A largely hydrophobic surface dotted with charges poses a chemical problem: a binder must cover the nonpolar side chains without stranding a charge away from water. Here that surface belongs to a 3'-5' exonuclease from Corynebacterium, and the binder is a nanobody, numbered sequentially along its chain. All structures and binding effects below are computed, not measured.

Target: MDIETTGLDPHSDRIIEIAATRIVNGRVTESFHTLVNPAVRLSPFITDLTGLSDGLLATAPRFEEITDELTAFLHLDGSIPGDTTPAENLSPAQDSATDTLVGHNVQFDYAFLQSELIRAALATDQAYRPYTPRLLCTAEAARALIPREKVGRYRLDRLAELLNTAHKPRHRAQADVAATMDLVVELSKLPIEV

Starting nanobody: QVQLQESGGGLVQAGGSLRLSCAASGNISGIFLVGWYRQAPGKEREFVASILFNIRTNYADSVKGRFTISRDNAKNTVYLQMNSLKPEDTAVYYCAVLKFSGAGTSRVTKYWGQGTQVTVSS

Modelled complex:
Amino acid sequence: MDIETTGLDPHSDRIIEIAATRIVNGRVTESFHTLVNPAVRLSPFITDLTGLSDGLLATAPRFEEITDELTAFLHLDGSIPGDTTPAENLSPAQDSATDTLVGHNVQFDYAFLQSELIRAALATDQAYRPYTPRLLCTAEAARALIPREKVGRYRLDRLAELLNTAHKPRHRAQADVAATMDLVVELSKLPIEV
Amino acid sequence: QVQLQESGGGLVQAGGSLRLSCAASGNISGIFLVGWYRQAPGKEREFVASILFNIRTNYADSVKGRFTISRDNAKNTVYLQMNSLKPEDTAVYYCAVLKFSGAGTSRVTKYWGQGTQVTVSS
Repeated sequence: MDIETTGLDPHSDRIIEIAATRIVNGRVTESFHTLVNPAVRLSPFITDLTGLSDGLLATAPRFEEITDELTAFLHLDGSIPGDTTPAENLSPAQDSATDTLVGHNVQFDYAFLQSELIRAALATDQAYRPYTPRLLCTAEAARALIPREKVGRYRLDRLAELLNTAHKPRHRAQADVAATMDLVVELSKLPIEV
Repeated sequence: QVQLQESGGGLVQAGGSLRLSCAASGNISGIFLVGWYRQAPGKEREFVASILFNIRTNYADSVKGRFTISRDNAKNTVYLQMNSLKPEDTAVYYCAVLKFSGAGTSRVTKYWGQGTQVTVSS
């Protein structure tokens, strides 16, 4: 998953783009992409960084308008809210574990996603459904595999350049998801340093 | 903690075969990458093969077509089948894993096995 935002604070800033790809048994099974109308103006910095404009985002759905599609993609619609004790209700069958959310600095994306889902549930008087995936951060994976002196900073663009990923990040959610997927593969080929 | 135990090393003649095993025990939840590495005397440790989750395998060019990584999910064991062995394959072979810590944190930790000696005589 990757997002673009109006800023860095999940409590005061808003999501403006979401992209995610679901992979099951090594195969892409679903993709999700939307622009989001934040109902606020972008700073010139965010406009320059992403190439997104107030005019374009004004035609996009509000976050509360996409929650049904997003919750379906996250497999939250089939959840039983009172029965969220999955260890007792899970069979030992395939993939009984909670979904793994994979991303570069993925706690940032997760914090924004949580904040927007809570805000949307309150704004629409709908039941809030908790989203509690396991988190796999590709920046932390890179820290475990690559000495800092070789990369300087564990930014997605630096790692994509260093490892020559097929897709390059462009501060746009779909491109950055593609680059993150390539990064996971390239990291899996690296020697684990002692 | 995760404990890794390699086994199946030994002395073999060139052209022969060996199967290495890496058994994982302890808190193994969140292991997402399992790899085989080798270190010959006077050389740096080098990548041999890996399996990402249960689905994607990768091989070093020097072993491609001769070595096969596989996993037995029931035994939490990863194997390295080594065929058509050459004297250049002589090394200590190490199993290593990457583990993520789970929900609410993104920390990744690495664990190493103790190594098993493989010696290929001409």

At the start, the nanobody's CDR2 loop lies against the target's helix at Val184 and Ser188. CDR3 reaches the target's Arg134–Cys137 strand and joins framework residues around its Ile192. Every change named below is in the binder.

## Trial 1

S29G/S106T/R107E ranks better than the start and becomes the working design. In CDR3, Thr106 keeps serine's contact with the target's Cys137 and trades Gln107 for Leu135, a plausible partner for its added methyl. Binder position 107 only grazes the target's Glu140 with either charge, and Gly29 makes no lasting contact, so the credit cannot be assigned.

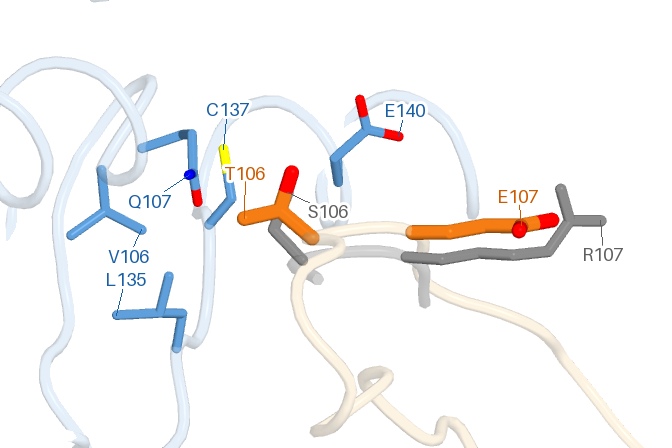
S106T and R107E near the target's Leu135, Cys137 and Glu140, with old side chains gray, new ones orange and target residues blue. Only one of the repeated predictions is pictured each time, with dashes for its possible hydrogen bonds; the discussion ignores those that don't recur across predictions.

## Trial 2

S50T/F100D/V108H is predicted to destabilize the complex greatly. The binder's Phe100 covers the target's Thr100 and Arg134 through Leu136, whereas aspartate keeps only Arg134, forming a salt bridge. His108 gains a hydrogen bond to the target's Cys137 backbone but leaves Ala144, while Thr50 bonds as serine does. The new polar contacts probably fail to repay the lost nonpolar cover.

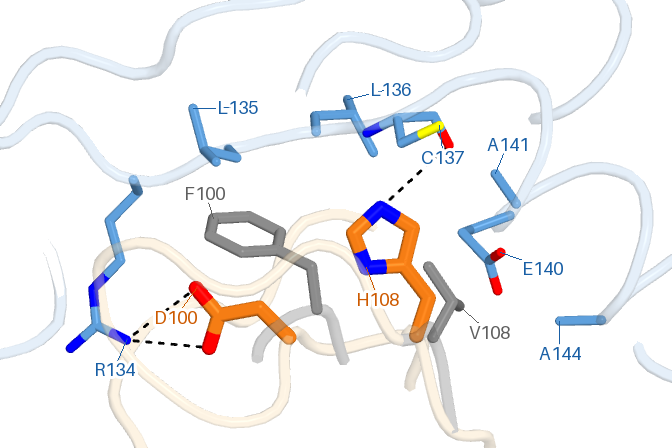
V108H and F100D beside the target's Arg134, Leu136, Cys137 and Ala144.

## Trial 3

L33I/V97F/F100Y ranks far worse than the working design. Tyr100 keeps phenylalanine's partners and adds a hydrogen bond to the target's Thr100. Ile33 still meets the target's Ser188, and Phe97, like valine, just brushes its Ile192. These contacts do not explain the drop.

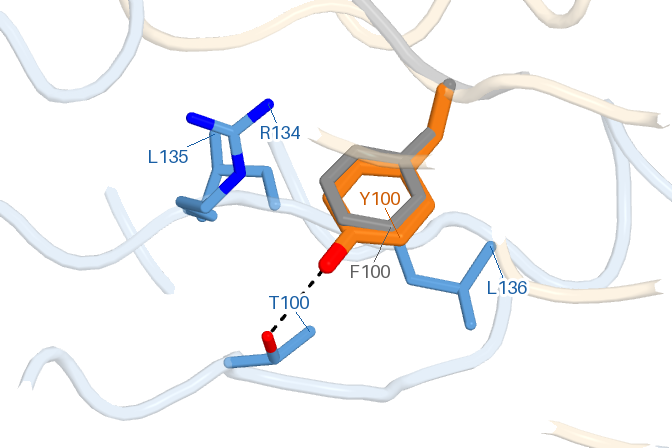
F100Y with the target's Thr100, Arg134, Leu135 and Leu136.

## Trial 4

With L52Q/R56Y/A96L, the nanobody is much less likely to bind, by the model, and has no reliable placement. Gln52 puts a polar amide where leucine rests on the target's Val184, and Leu96 may crowd its Ile192. Tyr56 removes a positive charge near the target's Lys189, but any benefit is hidden.

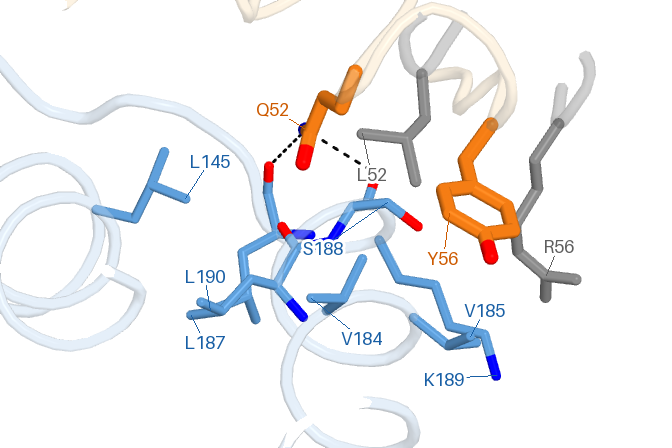
L52Q and R56Y near the target's Val184, Val185, Ser188 and Lys189.

## Trial 5

The predicted effect of F32L/S50T/N58Y is strongly negative, and the model cannot settle on a complex. In the working design, Phe32 of CDR1 lies on the target's Leu136, Ser50 bonds to its Ser188 backbone, and Asn58 touches its Lys189. Losing the ring at 32 or adding bulk at 58 could be responsible.

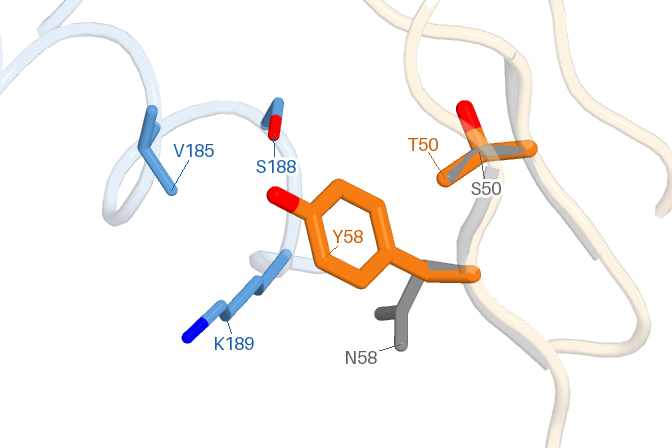
N58Y and S50T, overlaid on the earlier design's pose, near the target's Val185, Ser188 and Lys189.

## Trial 6

I28T/S101G/T105N ranks better and is carried forward. Position 28 stays off the target, Gly101 skims its Leu135 as serine does, and Asn105 just reaches its Gln107. The binder's Ser50 even loses its hydrogen bond. With so little new contact, an effect on loop shape is one possible explanation.

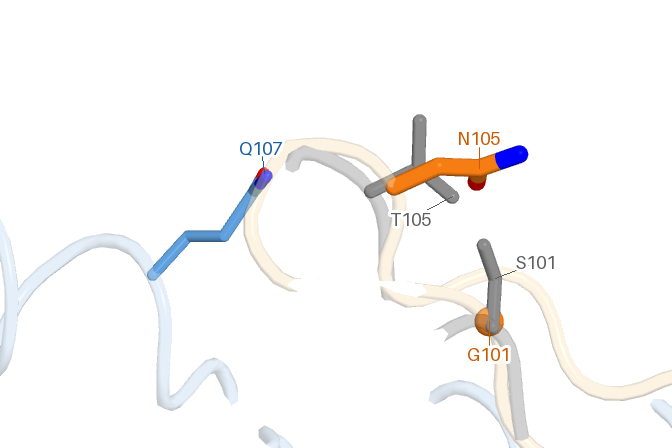
S101G and T105N with the target's Gln107.

## Trial 7

L33H/A96W/F100W ranks far worse, leaving no trustworthy pose. The binder's Leu33 and Ala96 both touch the target's Ile192 in the working design. A polar histidine and a bulky tryptophan may fit poorly there, and Trp100 may be too large for phenylalanine's place on the target's strand.

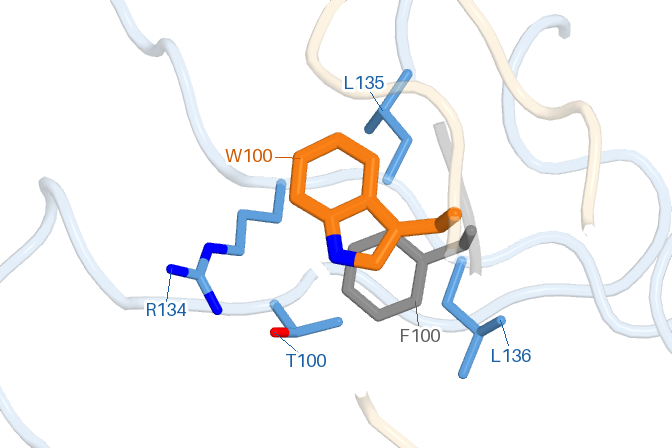
F100W with the target's Thr100, Arg134, Leu135 and Leu136.

## Trial 8

F32P/I55N/T106S makes binding far less likely, by the model, and the docking becomes uncertain. Each change removes nonpolar surface: Phe32's ring from the target's Leu136, Ile55's hydrocarbon from its Asn25 and Gly26, and Thr106's methyl near its Leu135. Since the starting design docks with Ser106, the other two are likelier causes.

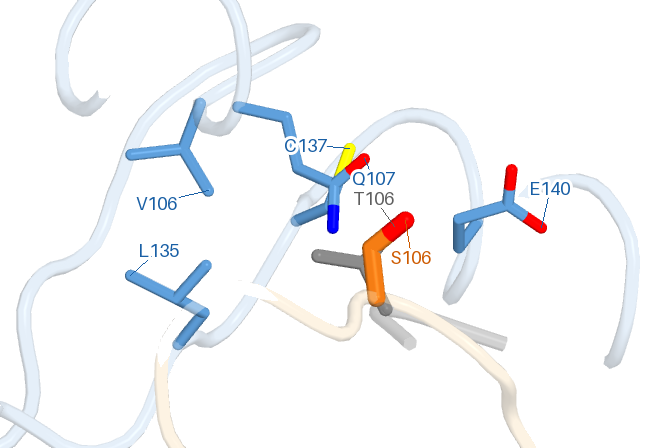
T106S near the target's Gln107, Leu135 and Cys137.

## Trial 9

A96P/F100M/G104Q is predicted to stabilize the complex and becomes the working design. Pro96 keeps alanine's contact with the target's Ile192 and may stiffen the base of CDR3. Flexible, nonpolar Met100 holds the target's Thr100, Arg134 and Leu136, though not Leu135. The backbone hydrogen bond to the target's Gln107 passes from binder position 104 to Ala103, and the binder's Lys110 gains one to the Ala144 backbone. No change can be credited alone.

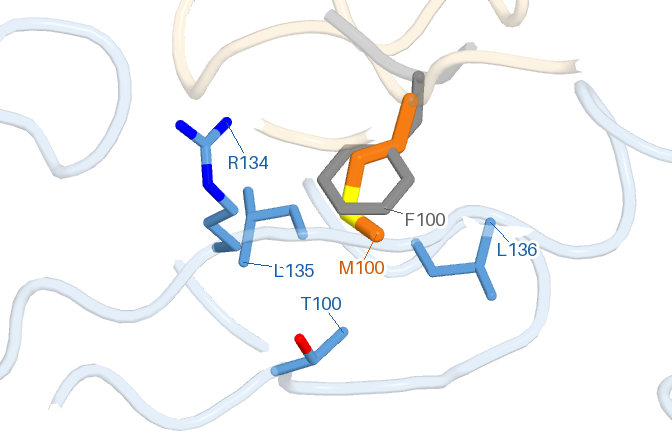
F100M against the target's Thr100, Arg134, Leu135 and Leu136.

## Trial 10

G29Q/T106I/V108I ranks worse. Gln29 gains a hydrogen bond to the target's Arg134, Ile106 spreads from Leu135 onto Gln107, Cys137 and Glu140, and Ile108 keeps valine's partners. More contact is not automatically better: isoleucine may shield the target's Glu140 from water without pairing its charge.

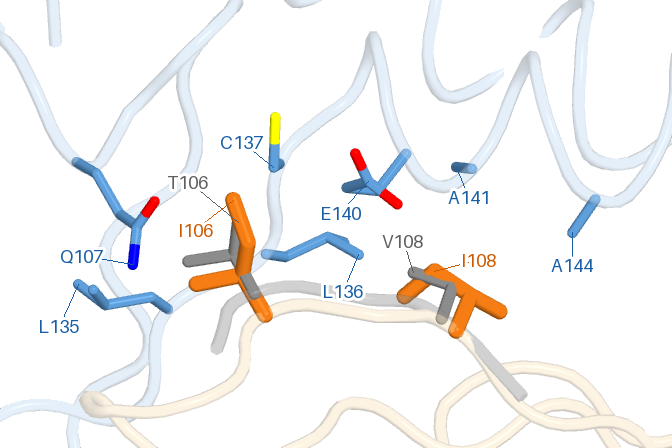
V108I and T106I near the target's Leu135, Cys137, Glu140 and Ala144.

## Trial 11

For F32D/F53G/V108L, the predicted effect is negative and large. The binder's Phe32 and Phe53 both rest on the target's Leu136, and neither replacement holds any contact. Leu108 loses the target's Ala141. The nanobody shifts, bringing its Ile31 onto Leu136 while CDR2 lets go of the target's Val184, Asn25 and Gly26. This suggests that the two rings help fix its orientation.

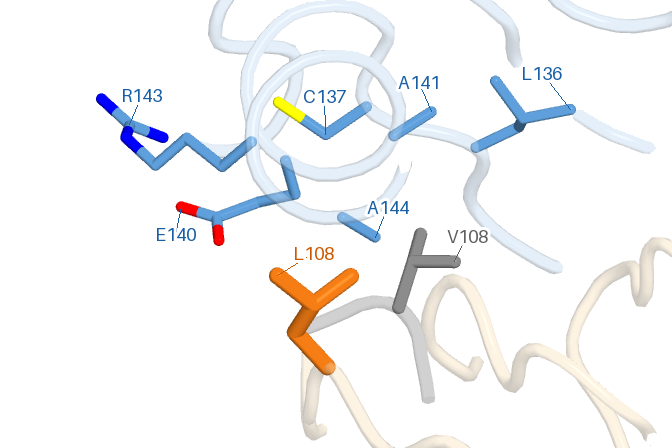
V108L beside the target's Glu140, Ala141 and Ala144.

## Trial 12

P96A/G101D/A103G is less likely to bind than the working design, by the model. Ala96 still touches the target's Ile192 and Asp101 only grazes its Leu135, but Gly103 loses the backbone bond to its Gln107. The binder's Leu33 also leaves Ile192, and its Lys110 releases Ala144, despite gains elsewhere. Removing a proline and adding a glycine may loosen CDR3.

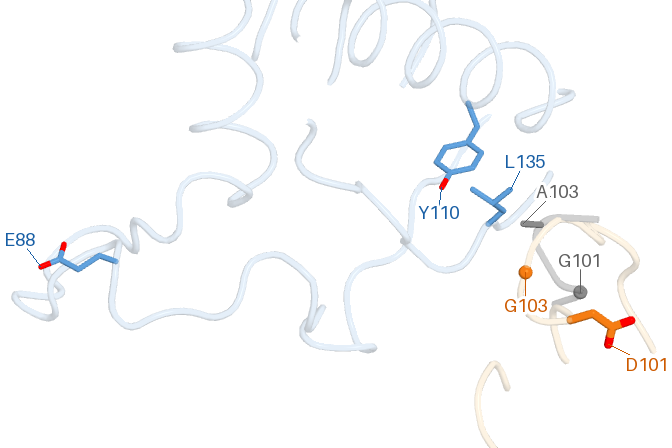
A103G and G101D near the target's Glu88, Tyr110 and Leu135.

## Trial 13

R56M/P96I/E107R is predicted to destabilize the complex severely. Met56 stays on the target's Val185 without arginine's charge near Lys189, and Arg107 remains peripheral. Ile96, however, loses the target's Ile192, as do the binder's Leu33 and Tyr37. Disruption of this cluster is the likeliest cause.

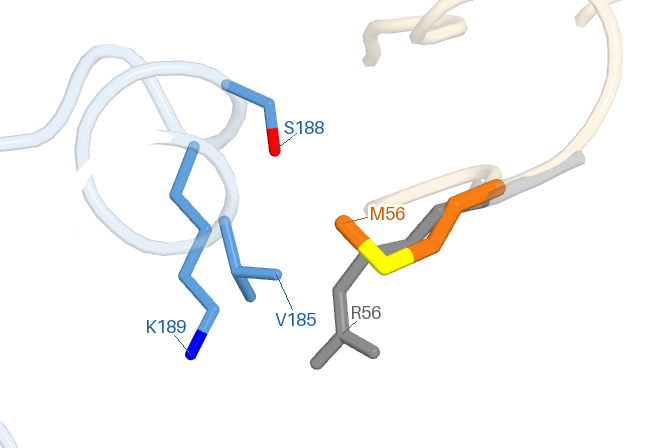
R56M near the target's Val185, Ser188 and Lys189.

## Trial 14

L33I/L52G/K110V ranks far worse, with no dependable arrangement of the two chains. Gly52 removes the side chain covering the target's Val184 and Ser188, and Ile33 alters the shape facing Ile192. Valine at 110 cannot make lysine's side-chain hydrogen bonds to the target's Ala144 and Glu193 backbones. Any of these could contribute.

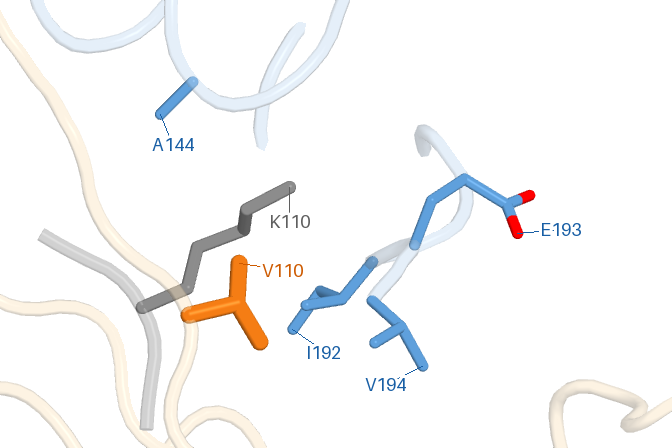
K110V, overlaid on the earlier design's pose, near the target's Ala144, Ile192 and Glu193.

## Trial 15

G29L/V108Q/K110M has a strongly negative predicted effect, and its position on the target is unresolved. Met110 offers a long chain but lacks lysine's amine, Gln108 brings a polar group to the target's Ala141 and Ala144, and Leu29 adds bulk near its Arg134. Lost hydrogen bonds and poorer packing are both plausible.

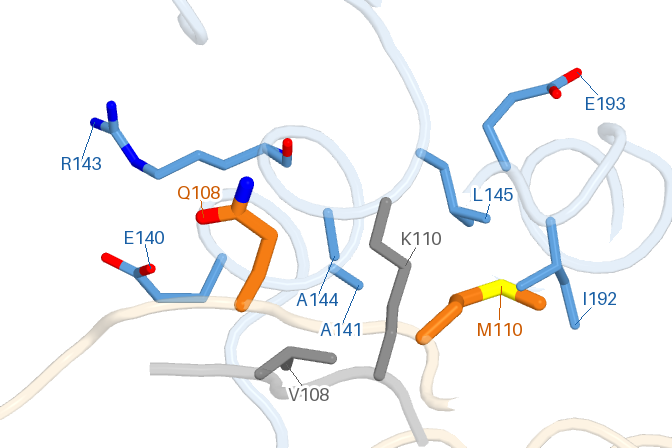
V108Q and K110M, overlaid on the earlier design's pose, near the target's Ala141, Ala144, Ile192 and Glu193.

## What the predictions favor

The best design comes from trial 9 and carries I28T/S29G/A96P/F100M/S101G/G104Q/T105N/S106T/R107E. It ranks far better than the start, with a confidently predicted interface.

Final nanobody: QVQLQESGGGLVQAGGSLRLSCAASGNTGGIFLVGWYRQAPGKEREFVASILFNIRTNYADSVKGRFTISRDNAKNTVYLQMNSLKPEDTAVYYCPVLKMGGAQNTEVTKYWGQGTQVTVSS

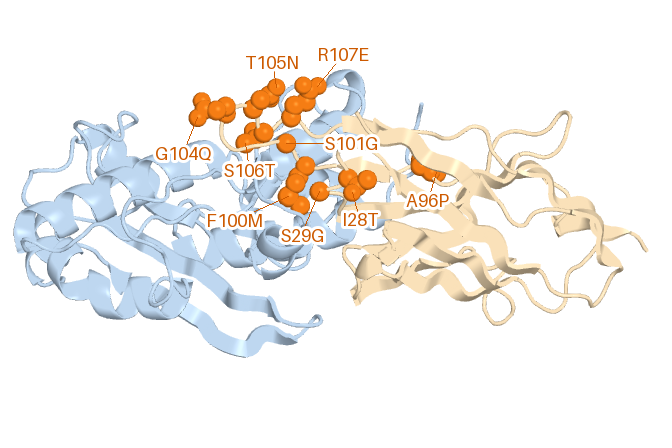
The whole final complex, with the target pale blue, the binder pale orange and side chains that differ from the start as orange spheres.

Because changes come in groups, preferences at single positions are inferences. The predictions favor enclosing the target's Ile192 with the binder's Leu33, Tyr37, Leu98, Trp112 and a compact residue at 96, proline in the best design. The target's Leu136 suits aromatic rings at binder positions 32 and 53, with methionine or phenylalanine at 100. On the target's helices, the binder's Leu52 covers Val184 and its Val108 fits Ala141 and Ala144, while its Ile55 meets the loop at Asn25.

Among polar contacts, the favored design keeps hydrogen bonds from its Lys110 to the target's backbone and from its CDR3 backbone to the target's Gln107, with small residues at binder positions 29 and 106. The predictions argue against bulk at 96, stripping away the rings or Leu52, and trading nonpolar cover for an extra hydrogen bond or salt bridge.